# Fitting a helical minibinder to an ERAP1-like domain

How can a small protein cover a surface where greasy and charged side chains lie side by side? Burying hydrocarbon is generally favorable, but burying a charge without a partner is costly. A 91-residue minibinder meets this problem on an ERAP1-like C-terminal domain-containing protein from Enterobacterales.

Target sequence: MDKNYKTVFLSESSSGLNSSIVDAGKNSFFFEKLLSESKVFSEVVNDIKINTNQTSSPIGSVFLNHNDGLERAIDTIVLKKQKMILTLLKSDDYVEGEITKTQLYFESMFAENPIVFRDVFQKTWLELFRKKNANELRKFICIASCLDYEALRDRADAIILAASVYEDKYVNEAALRAAEAWGDSQLALYLEGIRDFGIAWLDDYKRSVIDYLRRLP

Starting binder: MSEDEENLRELARDLNEAEKEFDEAKQNGEFDEEVVERLEEELERIEEKYEEYFNKIKDPVARVFFLVLGLFLVDLKREIRSVKYSLRARR

Predicted complex (target, then binder):
Amino acid sequence: MDKNYKTVFLSESSSGLNSSIVDAGKNSFFFEKLLSESKVFSEVVNDIKINTNQTSSPIGSVFLNHNDGLERAIDTIVLKKQKMILTLLKSDDYVEGEITKTQLYFESMFAENPIVFRDVFQKTWLELFRKKNANELRKFICIASCLDYEALRDRADAIILAASVYEDKYVNEAALRAAEAWGDSQLALYLEGIRDFGIAWLDDYKRSVIDYLRRLP
Amino acid sequence: MSEDEENLRELARDLNEAEKEFDEAKQNGEFDEEVVERLEEELERIEEKYEEYFNKIKDPVARVFFLVLGLFLVDLKREIRSVKYSLRARR
């Protein structure tokens, strides 16, 4: 898979956003517009302390952790581990079938503390998404597809949706490959909510992934 | 337009506005305790609406969009908190 490609806008009309929602999937066009226009996706500050599970709001986790001393301890741990992940990610070459140092570090993190694991995971991809470094984001998604879907919980769903609307065809492809590798039928529903990419081979692949996922139990 | 979609759009606009205010203060070097307090109050209002709307979600695709929006909301809250601690450290 080639590196070093240019991001191209898929669709940008604001009036098109309002008129397109009925045609393609209610939430994906609105969110695509907001993601492309939000400065949150173009600028990043690194200090997140959020613990979520699949059934709770990410904001709800923050309210449950009102212990300032515990919050600072968790923030410190998460920040350190994220810096290590970014260092390992930068030095790793992703080769299909080979285990990266990034993957091993995430797996050790999960074994130690699943909450810290998920917080580091989400903090890392949010930063890569905002910095618009498509090559690193694509590499991260490829490595993420090697992680246990159940260990990631709803953060896997979030990264697939966000990567699917990202303005880079190879990041979009990596999202489809990750959804296919994780093999959860719920992901088909999310992918159906995304407009076609407008690139024949990628749209064919998306359709094939959706068909595969629908056939799973 | 579904209720989930309307709620998502409202929250996204509110978050964009808060982000713009934060970014403008950052660019202008105009952070002080008053600006930080104002932004924290705005985020608290957004969080209250977010929790209300998140609990009402009927559409599983909307739930994932709400999740993504919520992660960015939390990230902004953390960034503001970092500035707050930086201001306190200067005293």
């Amino acid at each position: 898979m080639d590196k070093n490609y240019k991001t191209v806008f898929l669709s940008e009309s604001s009036s098109g956003l309002n008129s397109s929602i009925v045609d393609a999937g209610k939430n994906s066009f609105f969110f695509e517009k907001l993601l492309s226009e939000s400065k949150v996706f173009s600028e990043v500050v690194n200090d997140i302390k959020i613990n979520t599970n699949q059934t709770s709001s990410p904001i709800g986790s923050v309210f449950l952790n009102h212990n300032d001393g515990l919050e600072r301890a968790i923030d410190t741990i998460v920040l350190k581990k994220q810096k290590m992940i970014l260092t390992l990610l930068k030095s790793d070459d992703y080769v299909e079938g080979e285990i990266t140092k990034t993957q091993l570090y995430f797996e050790s993190m999960f074994a130690e503390n699943p909450i810290v694991f998920r917080d580091v995971f989400q903090k890392t991809w949010l930063e890569l998404f905002r910095k618009k470094n498509a090559n690193e984001l694509r590499k991260f998604i490829c490595i993420a597809s090697c992680l246990d879907y159940e260990a990631l919980r709803d953060r896997a769903d979030a990264i697939i949706l966000a990567a699917s609307v990202y303005e880079d065809k190879y990041v979009n492809e990596a999202a489809l490959r990750a959804a296919e590798a994780w093999g959860d039928s719920q992901l088909a529903l999310y992918l159906e909510g995304i407009r076609d990419f407008g690139i024949a081979w990628l749209d064919d692949y998306k359709r094939s992934v959706i068909d595969y996922l629908r056939r799973l139990p | 337009m579904s209720e989930d979609e309307e709620n998502l759009r409202e929250l996204a606009r509110d978050l964009n506005e808060a982000e713009k205010e934060f970014d403008e203060a950052k660019q202008n070097g105009e952070f002080d305790e008053e600006v930080v307090e104002r932004l924290e109050e705005e985020l608290e209002r957004i969080e209250e609406k977010y929790e209300e709307y998140f609990n009402k979600i009927k559409d599983p695709v909307a739930r994932v969009f709400f999740l993504v929006l919520g992660l960015f909301l939390v990230d902004l809250k953390r960034e503001i908190r970092s500035v707050k601690y930086s201001l306190r450290a200067r005293r």

All structures and binding effects described here are computed, not measured. Each candidate is made from the best design so far and compared with it, and its mutations carry forward only if it ranks higher.

## Helix 3 and neighboring helix 1

What does A12H+A62S do in binder helices 1 and 3?

Prediction: The candidate ranks far lower. Neither alanine touches the target consistently, and the variant cannot be placed reliably. Larger, more polar side chains may disturb packing, but neither mutation can be singled out.

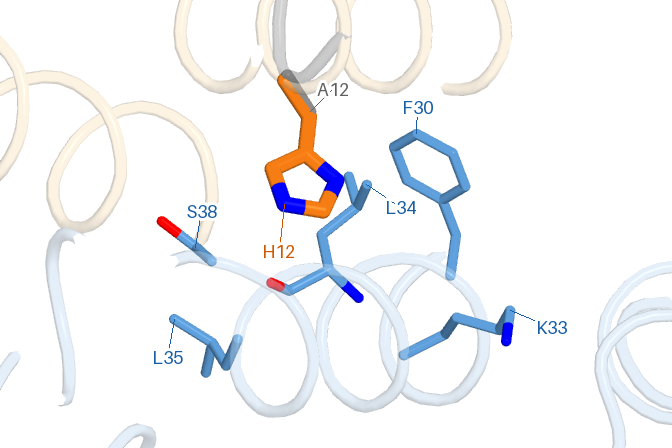
A12H overlaid on the earlier pose, with the old side chain gray, the new one orange, and target residues including Phe30, Leu34 and Leu35 blue. These views use one predicted model apiece and draw its polar contacts as dashes; some don't hold up in repeat predictions, and the text doesn't count them.

How does R63W, early in helix 3, fare?

Prediction: It is predicted to bind much more weakly. The arginine only grazes target Thr55, which hardly explains the loss, and tryptophan yields no trustworthy complex.

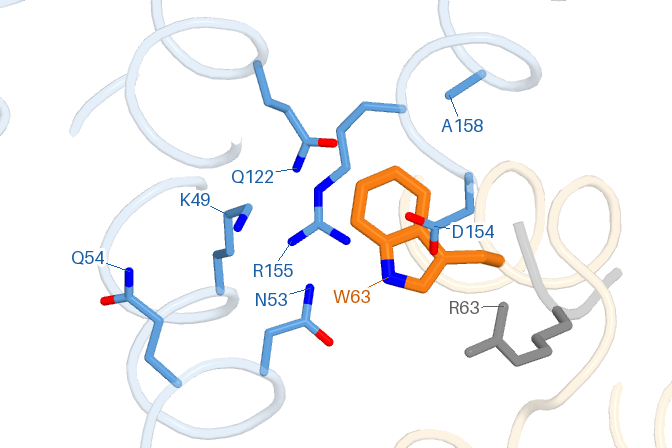
R63W with target Lys49, Asn53, Gln54 and Asp154.

What follows from D75G, midway along helix 3?

Prediction: Predicted binding is far weaker. Binder Asp75 forms a salt bridge with target Arg130, whereas the glycine variant finds no dependable pose. Glycine removes the charge and may also loosen the helix.

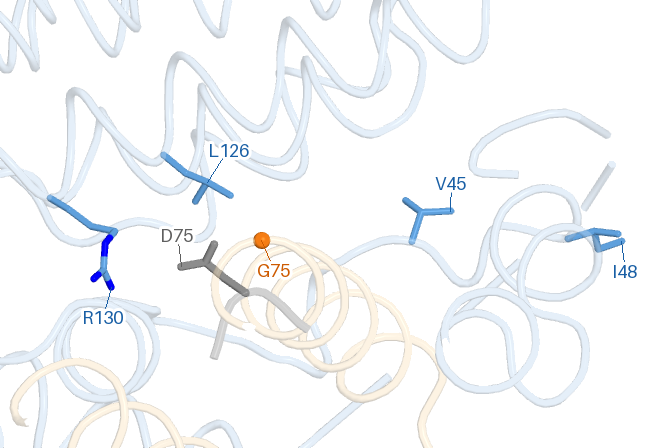
D75G with target Leu126 and Arg130.

And R81W, farther along that helix?

Prediction: It underperforms badly in silico. Binder Arg81 pairs with the target's Asp75. Tryptophan cannot make that salt bridge, a plausible reason why no convincing complex emerges.

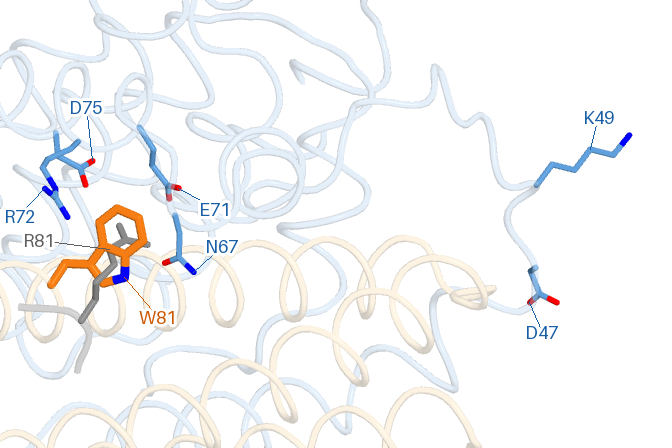
R81W with target Glu71, Arg72 and Asp75.

Does K77R, a conservative mutation in helix 3, matter?

Prediction: It ranks higher and is carried forward. The lysine has no steady partner, while arginine rests against target Phe63 and the pose shifts. Its flat guanidinium group may suit the aromatic ring.

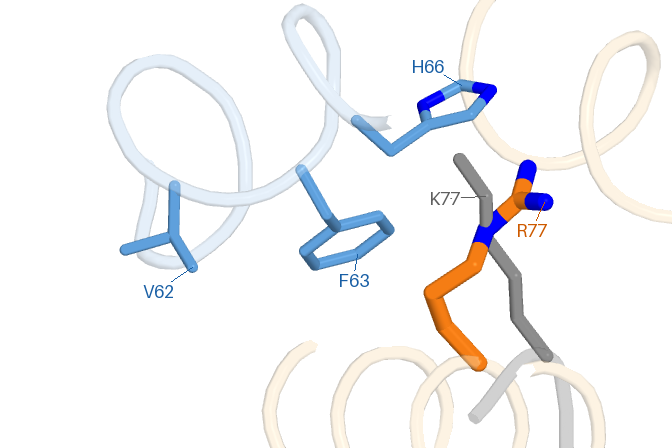
K77R with target Val62, Phe63 and His66.

What does S82M do late in helix 3?

Prediction: It is predicted to strengthen binding greatly, and is kept. Serine makes no lasting contact, but methionine reaches target Asp75 and Leu79, probably burying more surface with its long, flexible chain. Elsewhere, binder Glu5, Leu67 and Val74 gain contacts with target Leu35, Thr55 and Pro58, respectively.

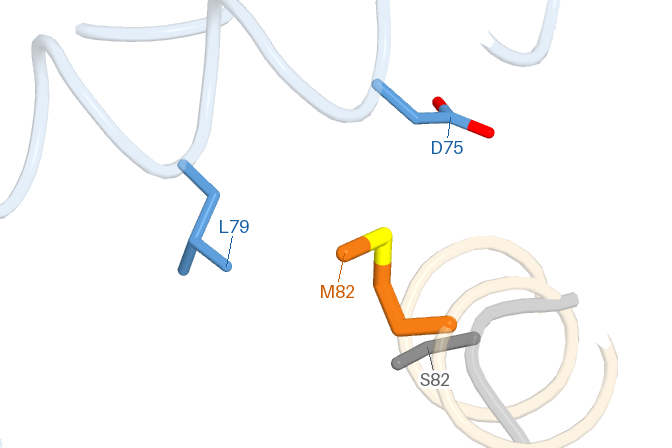
S82M with target Asp75 and Leu79.

## Helix 2 and the tip of helix 3

What comes of adding a hydroxyl in helix 2 with F54Y?

Prediction: Predicted binding is weaker. Phenylalanine lies along target Thr55, Ser56 and Ser57, while tyrosine sits against Ser57 and Pro58. The binder shifts and loses contacts with target Phe41, Leu35 and Tyr190, suggesting that the hydroxyl fits only at a cost elsewhere.

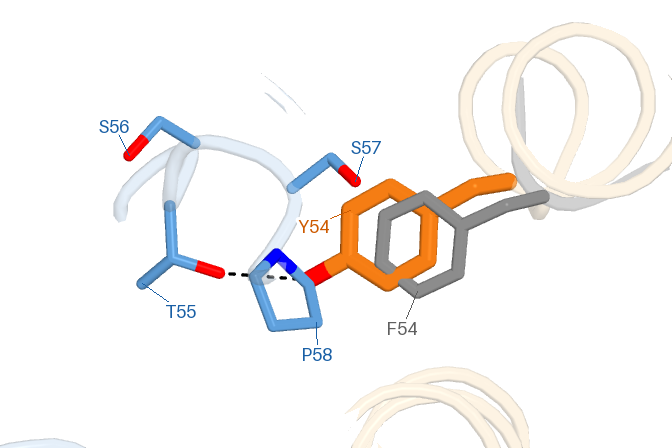
F54Y with target Thr55, Ser56, Ser57 and Pro58.

How does the charge reversal R88D, near the binder's C-terminus, fare?

Prediction: It ranks lower. The arginine sits near the like-charged target Arg72, yet aspartate gains no steady partner. Local charge does not explain the result, though lost helix 1 contacts with target Phe41 and Leu35 may contribute.

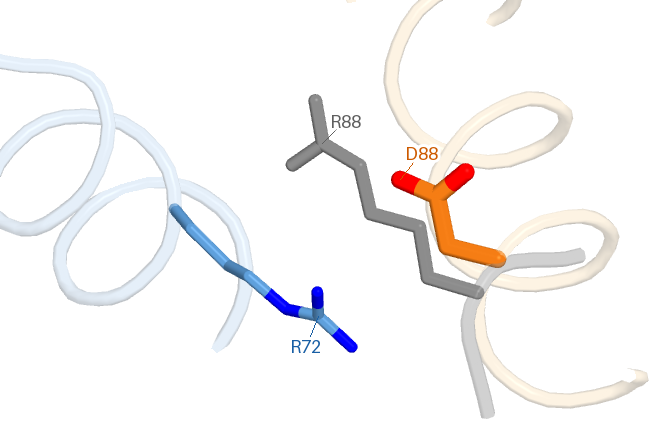
R88D with target Arg72.

## The hydrophobic face of helix 3

What happens when L69I moves a side-chain branch?

Prediction: The rank is about unchanged, so leucine stays. Both isomers touch target Phe31, which appears to accept either shape.

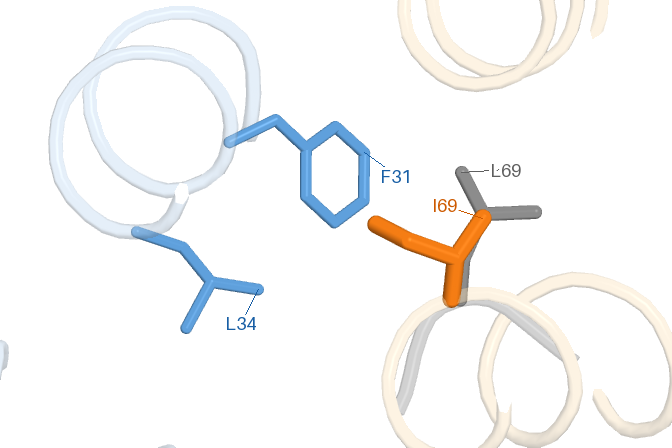
L69I with target Phe31 and Leu34.

What is the combined effect of F65I+R78F?

Prediction: The pair outperforms the best design so far in silico, and both are kept. Binder Ile65 retains target Leu34 and Phe41 but gives up Ser38, Leu161 and Ile194. Binder position 78 trades salt bridges with target Asp75 and Asp119 for packing against Asp75 and Lys123, still touching target Val78. A ring may suit the hydrocarbon portions of these residues, but neither mutation is tested alone.

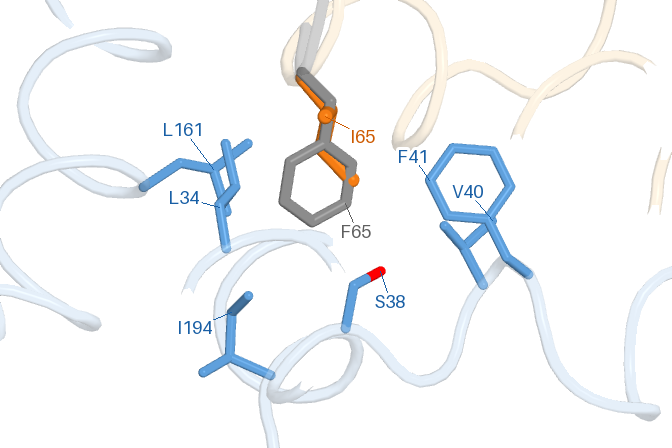
F65I with target Leu34, Ser38, Phe41 and Leu161.

What does replacing a ring through F72L do?

Prediction: Predicted binding is much the same, and phenylalanine remains. Leucine keeps target Asn27 and Leu126 while exchanging Phe31 and Phe129 for Phe30, so aromaticity seems dispensable here.

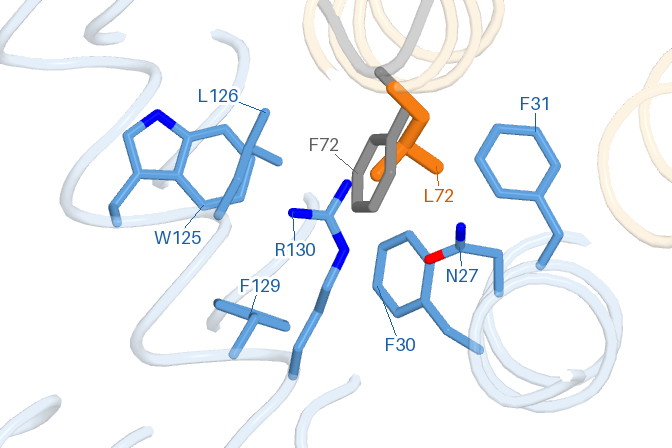
F72L with target Asn27, Phe30, Phe31, Leu126 and Phe129.

## Around the hydrophobic face

How does E51L+R81N, in helices 2 and 3, compare?

Prediction: It ranks far lower. Binder Glu51 hydrogen-bonds to target Ser57 and the Gly60 backbone, whereas leucine meets Phe63 in a shifted pose. Binder Asn81 offers a hydrogen bond to target Glu71 in place of salt bridges to Glu71 and Asp75. Either loss could matter.

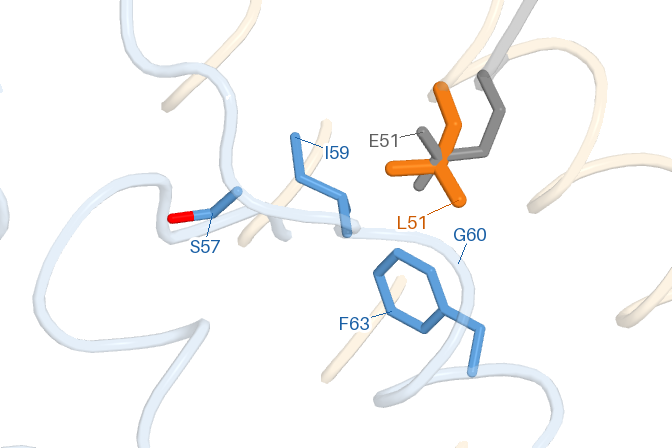
E51L with target Ser57, Ile59, Gly60 and Phe63.

What does lengthening a helix 1 acid with D23E do?

Prediction: It performs about equally in silico and is not adopted. Aspartate has no regular partner, while glutamate hydrogen-bonds to target Ser20 and touches Val22. These contacts may merely replace interactions with water.

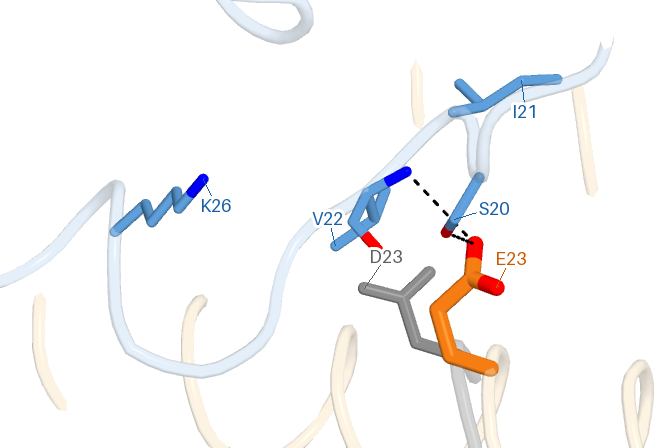
D23E with target Ser20 and Val22.

What about Y85N, late in helix 3?

Prediction: It is predicted to weaken binding. Tyrosine lies against target Arg72 and Asp75 and hydrogen-bonds to the latter. Asparagine keeps only Arg72, probably because it is too short to span both.

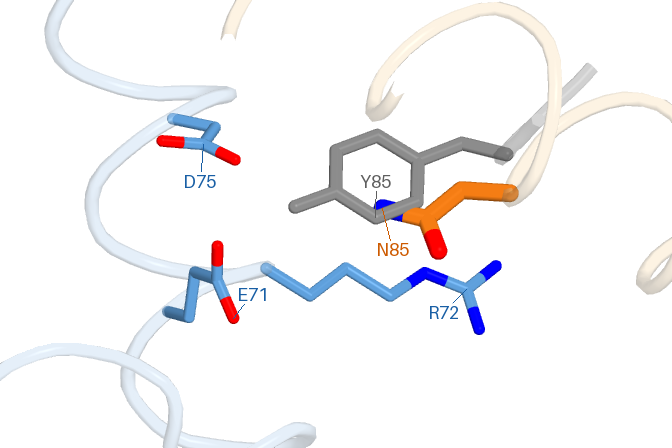
Y85N with target Glu71, Arg72 and Asp75.

How does helix 3 respond to F78Y?

Prediction: The candidate ranks about level, so binder Phe78 stays. Tyrosine keeps target Asp75 and Lys123, loses Val78 and adds a hydrogen bond to the Asp75 backbone. Gain and loss may cancel.

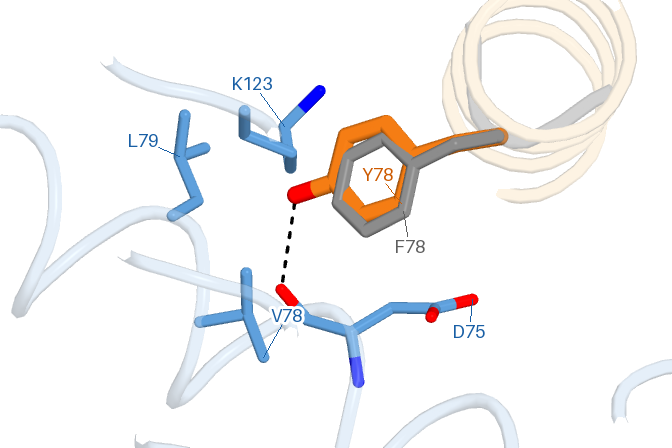
F78Y with target Asp75, Val78 and Lys123.

What does E51F do in helix 2?

Prediction: It is predicted to bind more weakly. Glutamate's hydrogen bonds to target Ser57 and Gly60 vanish, and the ring finds no stable partner. The pose shifts, with binder Glu47 and Tyr50 losing target Ile59. As with the leucine variant, this suggests that glutamate positions helix 2 on the target loop.

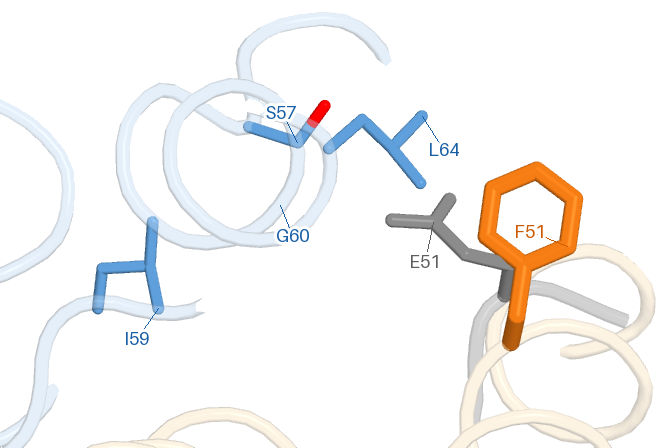
E51F with target Ser57, Ile59 and Gly60.

## The starts of helices 1 and 3

What results from D4W+D59S, in helix 1 and the loop before helix 3?

Prediction: Predicted binding barely changes, and neither is kept. Binder position 4 moves from target Phe41 to Leu35, while position 59 lets go of target Val40 and Ile48. The effects could be small or could offset each other.

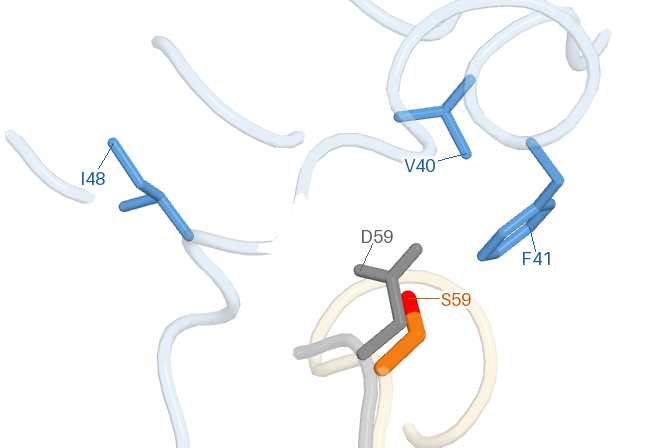
D59S with target Val40, Phe41 and Ile48.

How does R63E+I65M, early in helix 3, perform?

Prediction: It underperforms by a wide margin in silico. Binder Arg63 hydrogen-bonds to the backbone of target Thr55, whereas glutamate only brushes Thr52. Methionine keeps target Leu34 and Phe41 and adds Leu35, Ser38 and Leu161 as the pose shifts. Given the R63W result, losing arginine is a plausible cause, although methionine may share the blame.

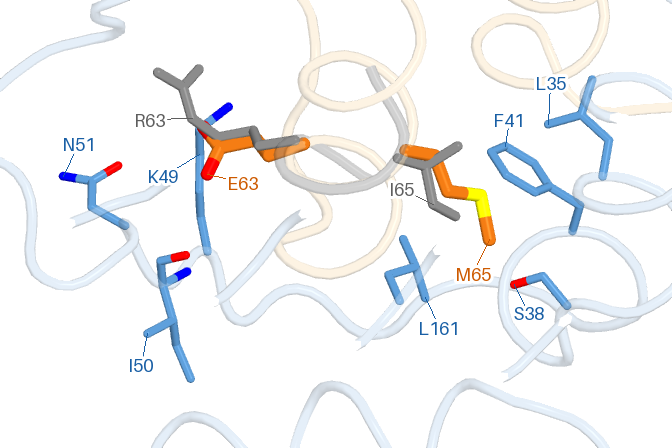
R63E+I65M with target Leu35, Phe41, Lys49 and Leu161.

## What this target wants

The overall best design carries F65I+K77R+R78F+S82M and ranks far higher than the start, with a confidently predicted interface.

Final binder: MSEDEENLRELARDLNEAEKEFDEAKQNGEFDEEVVERLEEELERIEEKYEEYFNKIKDPVARVIFLVLGLFLVDLRFEIRMVKYSLRARR

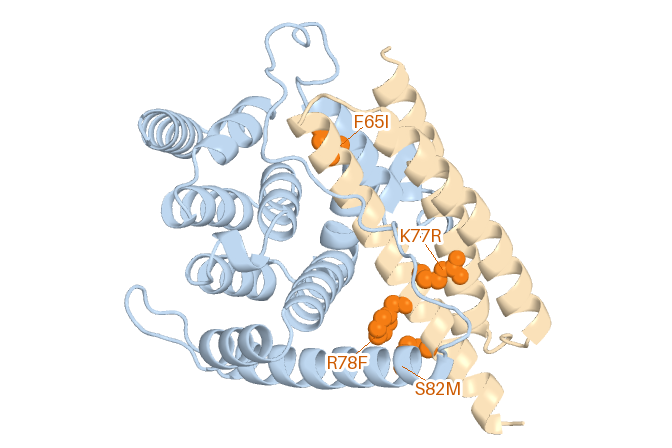
The final complex, with the target pale blue, the binder pale orange and side chains that differ from the start as orange spheres.

The predictions favor a nonpolar face on helix 3. Binder Val61, Val64, Ile65, Leu67, Val68, Leu69 and Phe72 cover a surface that includes target Phe31, Leu34, Phe41, Leu126, Ala158 and Tyr190. Isoleucine serves about equally at binder position 69, as does leucine at 72, and position 78 accepts phenylalanine or tyrosine.

Around that face, they favor specific partners: binder Glu51 for target Ser57 and Gly60, binder Arg63 for the Thr55 backbone, binder Asp75 for target Lys123 and Arg130, binder Arg81 for target Glu71 and Asp75, and binder Tyr85 for target Arg72 and Asp75. Binder Arg77 and Met82 each improve predicted binding when introduced, although neither keeps a steady contact in the final model, so their role there is uncertain.

The predictions argue against replacing these polar partners with greasy or shorter side chains, adding a hydroxyl to binder Phe54, reversing the charge at binder position 88, or combining A12H with A62S. They also show that a new contact need not raise a design's rank, so each should be weighed against what it displaces.